This site on an ACB domain-containing protein from Vitis mixes positive charge with exposed hydrophobic surface. Two lysines and an arginine project from helices beside a leucine and a tyrosine, while a nearby loop presents a phenylalanine. The binder, an antibody Fv, has to accommodate both kinds of chemistry. All structures and binding effects here are computed, not measured.

Target sequence: MVEYLEGEVKVKIGIAILNHRYSIEMGLKEEFEEYAEKAKTLPENTTNENKLILYGLYKQATVGNVNTSRPGMFNMRDRAKWDAWKAVEGKSTEEAMNDYITKVKQLLEEAAAAAA

Starting design: VH: EVKLHQSGAELVNPGASVKISCKAPGYTFTDYSIEWVKQRPGHGLEWIGEIDAEIGLTNYNEKFKDKATFTADTSSNTAYMQLSSLTSDDSAVYYCAKPYRYYWGQGTTVTVSS VL: DIELTQSPSSMYASLGERVTITCKASQDTGGNLNWFQQKPGKSPKTLIYHATKLKDGVPSRFSGSGSGQDYSLIISSLEFEDMGIYYCLQDYKDKLTFGGGTKLELK

This is the structural model for those sequences.
Amino acid sequence: MVEYLEGEVKVKIGIAILNHRYSIEMGLKEEFEEYAEKAKTLPENTTNENKLILYGLYKQATVGNVNTSRPGMFNMRDRAKWDAWKAVEGKSTEEAMNDYITKVKQLLEEAAAAAA
Amino acid sequence: EVKLHQSGAELVNPGASVKISCKAPGYTFTDYSIEWVKQRPGHGLEWIGEIDAEIGLTNYNEKFKDKATFTADTSSNTAYMQLSSLTSDDSAVYYCAKPYRYYWGQGTTVTVSS
Amino acid sequence: DIELTQSPSSMYASLGERVTITCKASQDTGGNLNWFQQKPGKSPKTLIYHATKLKDGVPSRFSGSGSGQDYSLIISSLEFEDMGIYYCLQDYKDKLTFGGGTKLELK
């Protein structure tokens, strides 16, 4: 009986831990999608460097590690995009989503401060 | 076939700004950049610059970097060019185009009054 | 920047004549050369892209040739509707430049 009750408590604790992680992951994905939508409101003077940083993190978060060959030098725009994605290779989905959200927040705050 | 639709003609005062739109079919909007081109009688064709419609990367001809600002709105499949501090030298027909097979818009005439 | 020099700047030709217009680049364009036609008051109409590829809906009498720095637009048998100004355009390394144009007029 005690062993039975102890086993049941361990299982319930394990279930609670898994449910908590699931709730965090669902909230993170929803926040990521929210900030992906908010990124569309960044001002026109947002630099190409910052747009490429967001692009790389977004690709890492939604696709994972870069899975294509580096484009040829005749496609300089496509090379820049690929290089930005390659630069974040190895980040987990959660890391990439968090870094993306942080970067969008930073850029929006900078834009709001400049407008004031 | 891809067709690009530009906003209508503009008559504007010196020193003002104007914003020209270029709408493309949604299924091809992000495949390539949108090119912007200026044509004046007797001056040929001049490349103003381009915008990558997927993420908004811009590349300006140095001559126009302080004149033109590009934006793109993927929700409406529309690219924009704003021209600022207009002078008579800005009176021209402005085209958008998509590279690769070069589909051209119908052109937007901007006339800056004296 | 890559300069494009078109020749001739203008010409007269007869119906049925073979017409050749040239575009010389100051540097290798990597085959990223395009030809378009423009009629008065109209938007450009692309004829040839990537030096030799005929755009859909363009008559087969139009062709393009060349590579590196030397390119040609050829009209095998001139028709009445081919009047207008012809331009070359290159977009190597995401920078565009245009030829000065060739005005084609019927005799």

Binder residues carry HC or LC, for heavy or light chain, and untagged residues belong to the target. Numbering runs sequentially along each chain.

At the start, HC Glu50, HC Asp52 and LC Asp94 form salt bridges with Arg77, while HC Asp52 and HC Glu54 pair with Lys81. HC Ile55 and HC Leu57, in CDR-H2, lie against the helices, and LC Tyr92 meets Phe74. Each trial is built from and compared with the reference, the best design so far.

Trial 1. The HC p.Ile55Trp form of the binder is predicted to grip the target less tightly. The isoleucine rests against Tyr55 and Lys81. Tryptophan keeps Lys81 but trades Tyr55 for Asn48, Leu52 and Arg77, and the binder docks differently. The indole may be too bulky for the original arrangement.

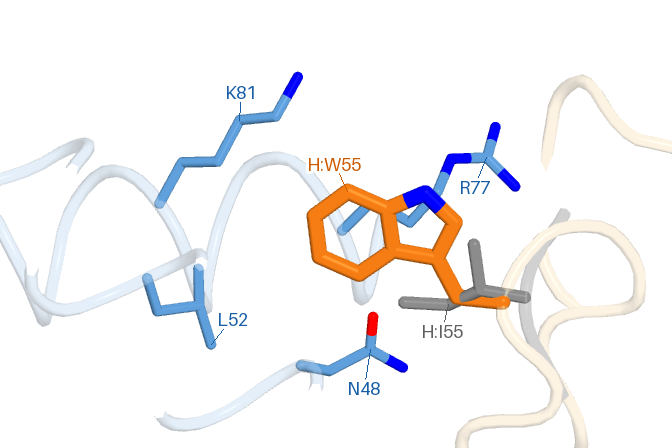
HC p.Ile55Trp near Asn48, Leu52, Arg77 and Lys81, with the old binder laid onto the new pose, the old side chain gray, the new one orange and target residues blue. Throughout, dashed lines are the polar contacts of just the one model drawn; the text follows the consensus of the predictions, so the two can differ.

Trial 2. The HC p.Asp52Ser/p.Leu57Asn variant is built from the reference and is predicted to be much the weaker binder. No reliable docking emerges. Serine removes the charge that pairs with Arg77 and Lys81, while asparagine puts a polar amide where leucine nestles among Asn48, Lys51, Leu52 and Lys81. Either loss could be responsible.

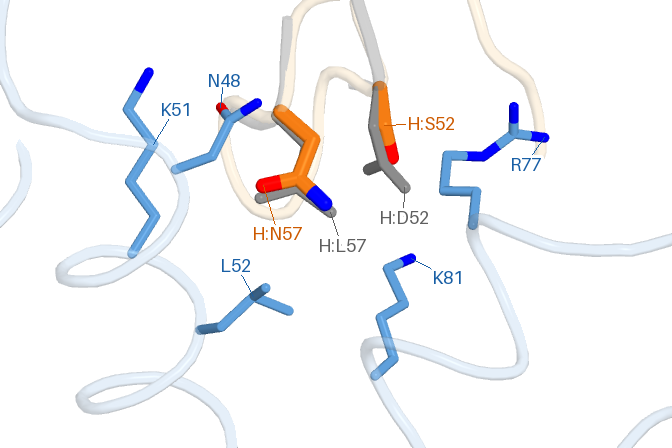
HC p.Asp52Ser/p.Leu57Asn laid onto the earlier pose, near Asn48, Lys51, Leu52, Arg77 and Lys81.

Trial 3. Note on HC p.Leu57Asn/p.Thr58Asp: sharply weakens predicted affinity. The variant cannot be placed on the target with confidence. HC Thr58 hydrogen-bonds to Asn48 through its backbone, which aspartate could in principle also do. Suspicion falls again on losing the leucine, though the added charge may contribute.

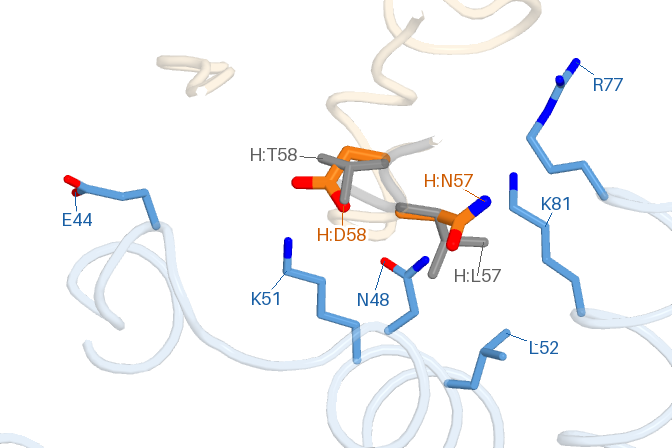
HC p.Leu57Asn/p.Thr58Asp laid onto the earlier pose, near Glu44, Asn48, Lys51, Leu52, Arg77 and Lys81.

Trial 4. The HC p.Glu54Asp/LC p.Asp94Pro variant's modelled engagement with the target fades greatly, leaving no dependable pose. The shorter HC acid may struggle to reach Lys81. In CDR-L3, proline removes the carboxylate paired with Arg77, probably disrupts the hydrogen bond to that arginine's backbone, and constrains the loop. These effects cannot be separated.

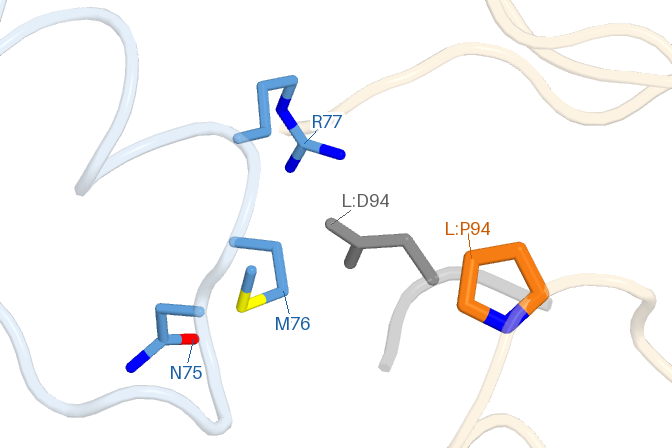
LC p.Asp94Pro laid onto the earlier pose, beside Asn75, Met76 and Arg77.

Trial 5. Logged HC p.Glu54Phe/LC p.Tyr92Met. Predicted affinity: much worsened. Phenylalanine cannot keep the salt bridge to Lys81, and methionine replaces the ring that lies against Phe74. With no trustworthy complex to inspect, the cost could come from either side.

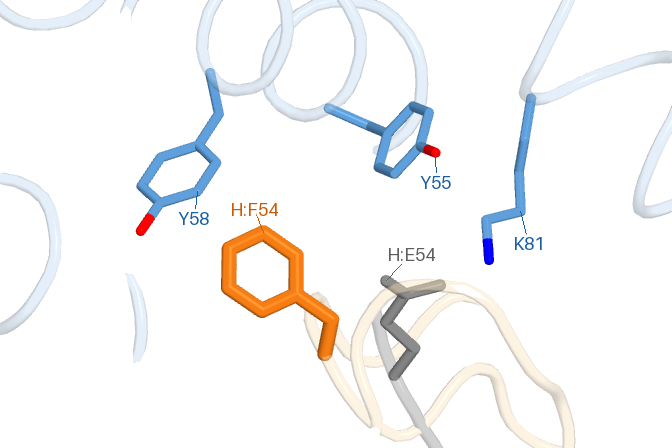
HC p.Glu54Phe with the target's Tyr55, Tyr58 and Lys81.

Trial 6. HC p.Leu57Val/LC p.Tyr92Ile, placed in the reference, shifts computed binding very unfavorably. Both new side chains are hydrophobic, yet no convincing binding mode remains. Valine has less reach toward Leu52, and isoleucine offers Phe74 no ring, suggesting that shape matters at one or both positions.

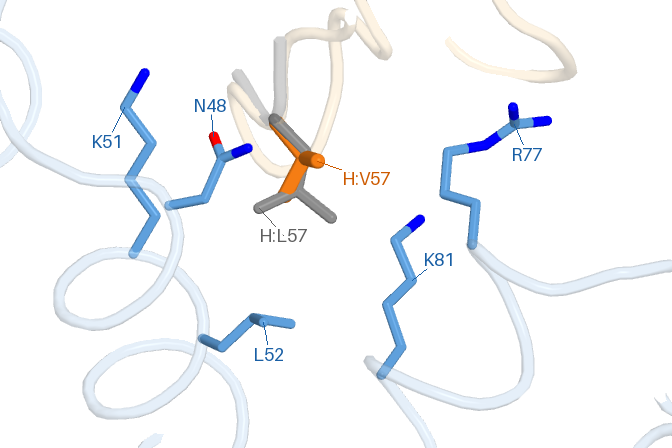
HC p.Leu57Val laid onto the earlier pose, among Asn48, Lys51, Leu52, Arg77 and Lys81.

Trial 7. The LC p.Asn32Arg/p.Lys55His form is predicted to grip the target more tightly. Neither original residue makes a lasting contact. LC Arg32, in CDR-L1, now lies against Phe74, plausibly because a flat, cationic guanidinium suits an aromatic ring, while LC His55 in CDR-L2 stays unengaged. LC Asp94 gains contact with Met76, although both it and HC Glu50 lose their salt bridges to Arg77. Neither swap is tested alone, and both carry forward as the new reference.

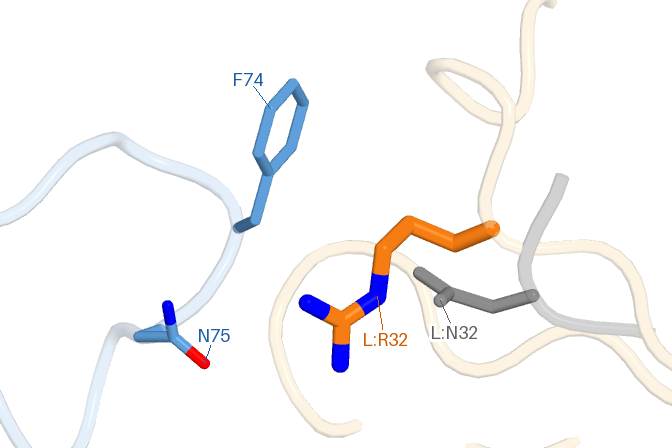
LC p.Asn32Arg beside Phe74 and Asn75.

Trial 8. The HC p.Thr58Tyr variant, built from this reference, is predicted to be a far weaker binder. Its position on the target is uncertain. The threonine's hydrogen bond to Asn48 uses backbone atoms that tyrosine also has, so the contacts do not explain the drop.

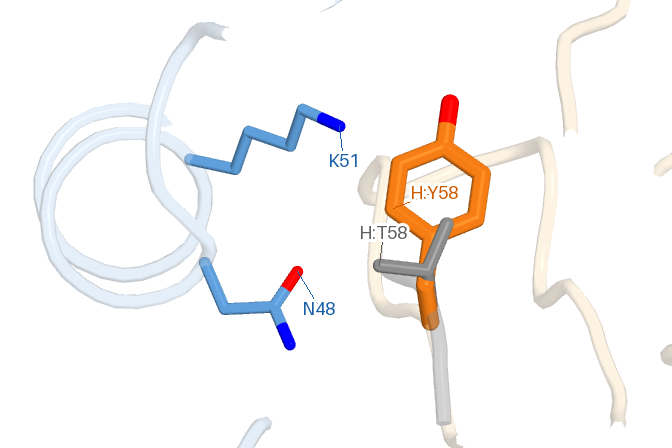
HC p.Thr58Tyr laid onto the earlier pose, near Asn48 and Lys51.

Trial 9. Note on HC p.Leu57Ile: weakens predicted affinity. Isoleucine still touches Asn48, Lys51 and Leu52, but exchanges Lys81 for Arg77. Since the swap only moves a branch in the side chain, this patch appears to prefer leucine's particular shape.

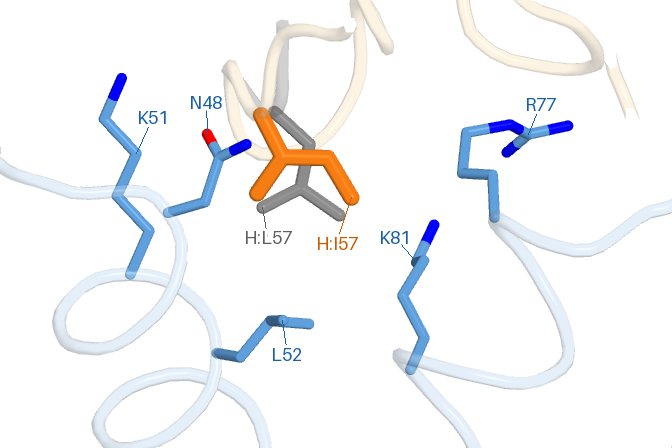
HC p.Leu57Ile among Asn48, Lys51, Leu52, Arg77 and Lys81.

Trial 10. With HC p.Glu54Asp/LC p.Asp94His, modelled engagement fades steeply, and no reliable complex forms. In the reference, LC Asp94 hydrogen-bonds to the backbones of Met76 and Arg77 and rests against Met76. A larger, non-acidic histidine may fit poorly there. The shortened HC acid facing Lys81, shared with trial 4, is also a possible cause.

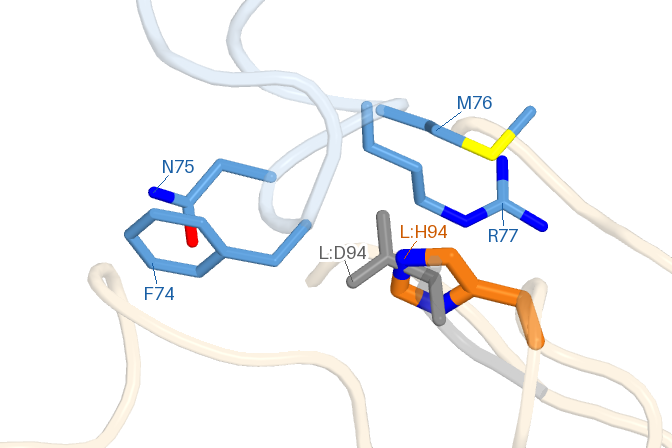
LC p.Asp94His beside Phe74, Asn75, Met76 and Arg77.

Trial 11. Logged HC p.Thr58Leu/LC p.Gly30Tyr. Computed affinity: worsened. HC Leu58 retains the backbone bond to Asn48, and LC Tyr30 reaches Phe74 where glycine has no regular partner. HC Glu50 regains Arg77, and LC Arg32 bonds to the Phe74 backbone. However, LC Lys93 and LC Asp94 both let go of Met76, so the added contacts may come at the expense of CDR-L3's fit.

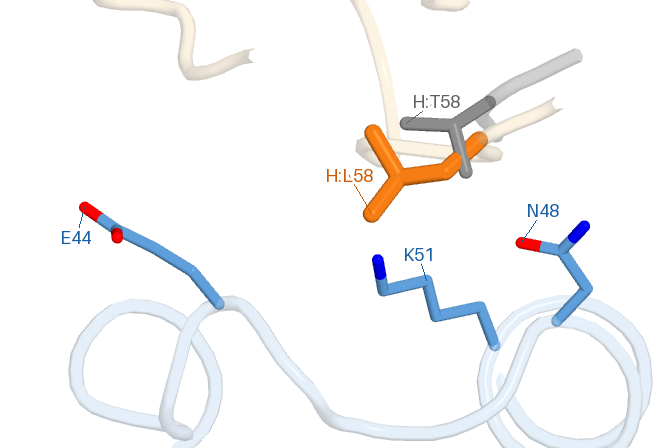
HC p.Thr58Leu near Glu44, Asn48 and Lys51.

Trial 12. HC p.Ala53Leu/p.Thr58Tyr, placed in the reference, shifts predicted binding favorably. HC Tyr58 keeps the backbone bond to Asn48, now also leans against that residue, and hydrogen-bonds to the Thr46 backbone. The salt bridge from HC Glu50 to Arg77 returns. The same tyrosine fares very poorly alone in trial 8, so HC Leu53 makes the difference, although, like the alanine, it has no persistent target contact. It may act indirectly by shaping CDR-H2. The pair joins the reference.

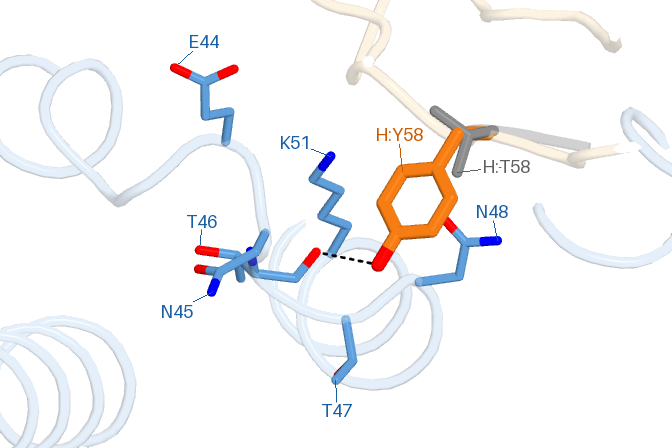
HC p.Thr58Tyr with Glu44, Asn45, Thr46, Thr47, Asn48 and Lys51.

Trial 13. The HC p.Leu57Lys form is predicted to grip the target far less tightly, with no credible docking. The leucine in this reference contacts Asn48, Leu52 and Lys81. Lysine gives up that branched hydrophobic surface and brings a positive charge toward an already basic patch.

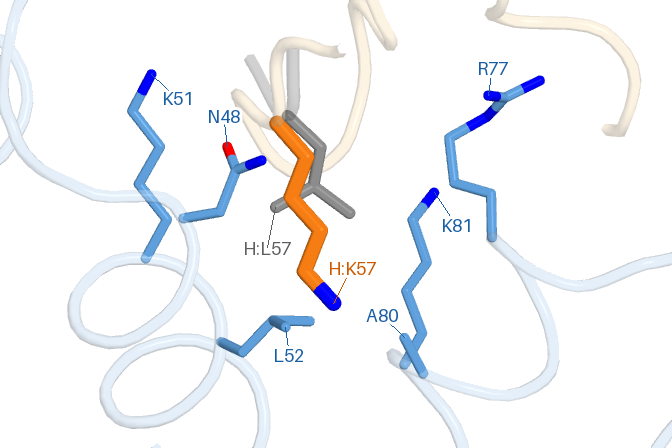
HC p.Leu57Lys laid onto the earlier pose, among Asn48, Lys51, Leu52, Arg77, Ala80 and Lys81.

Trial 14. The HC p.Leu57Asp variant is built from the same reference and is computed to be much the weaker binder. It too lacks a dependable pose. An acid might seem suited to the nearby lysines, but both charges fare badly here. The position probably needs nonpolar contact with Leu52 and the hydrocarbon stem of Lys81.

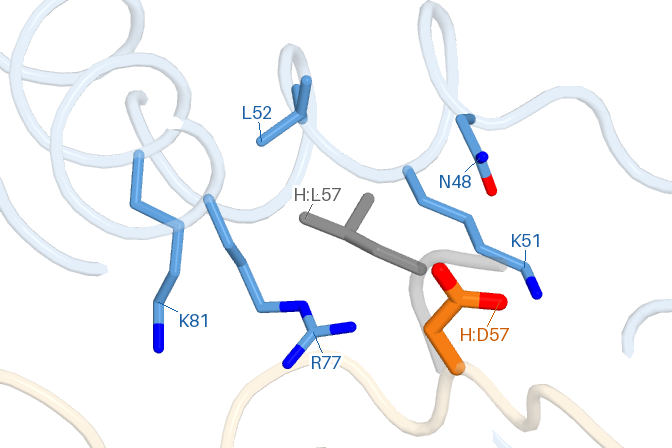
HC p.Leu57Asp among Asn48, Lys51, Leu52, Arg77 and Lys81.

Trial 15. Note on HC p.Glu50Trp: improves predicted affinity. The CDR-H2 glutamate both touches Arg77 and forms a salt bridge with it. Tryptophan keeps the contact without the charge, perhaps through a cation–π interaction. HC Tyr100 now meets Arg77, LC His50 meets Phe74, and HC Tyr58 bonds to the Asn45 backbone. In exchange, HC Tyr58 stops leaning on Asn48 and LC Asp94 loses its bond to the Arg77 backbone. The swap is kept.

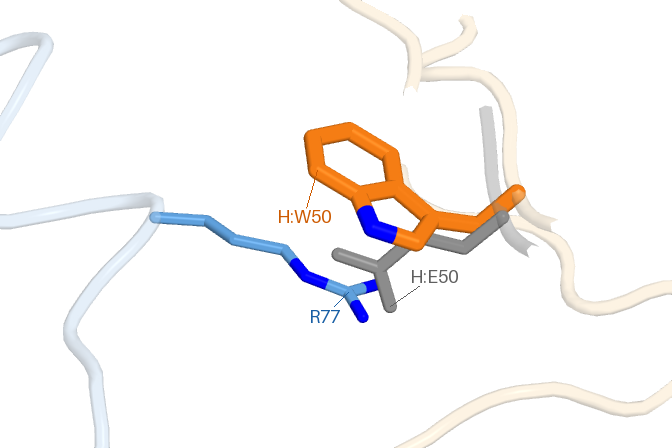
HC p.Glu50Trp beside Arg77.

The best design overall carries HC p.Glu50Trp/p.Ala53Leu/p.Thr58Tyr and LC p.Asn32Arg/p.Lys55His. It is predicted to bind far better than the start, and its interface is modelled with confidence.

Final design: VH: EVKLHQSGAELVNPGASVKISCKAPGYTFTDYSIEWVKQRPGHGLEWIGWIDLEIGLYNYNEKFKDKATFTADTSSNTAYMQLSSLTSDDSAVYYCAKPYRYYWGQGTTVTVSS VL: DIELTQSPSSMYASLGERVTITCKASQDTGGRLNWFQQKPGKSPKTLIYHATKLHDGVPSRFSGSGSGQDYSLIISSLEFEDMGIYYCLQDYKDKLTFGGGTKLELK

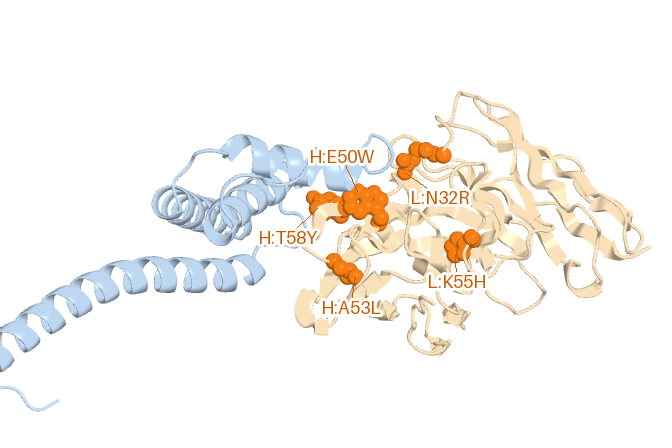
The whole final complex, with the target pale blue, the binder pale orange and side chains that differ from the start as orange spheres.

The predictions favor a binder that surrounds Arg77 with both aromatic and polar groups: rings at HC Trp50 and HC Tyr100, acids at HC Glu35 and LC Asp94, and a hydrogen bond from HC Ser33. Lys81 takes acids at HC Asp52 and HC Glu54, with aliphatic packing from HC Ile55 and HC Leu57. That leucine is the clearest preference, as even isoleucine falls short. Phe74 is met by the flat side chains of LC Arg32 and LC His50. HC Tyr58 reaches the backbone of Asn45 and Thr46, but is favored only alongside HC Leu53.

The predictions argue against charged, polar or β-branched replacements for HC Leu57, and against tryptophan in place of HC Ile55. Changes to HC Asp52, HC Glu54, LC Tyr92 and LC Asp94 also look risky, although that evidence comes entirely from paired swaps.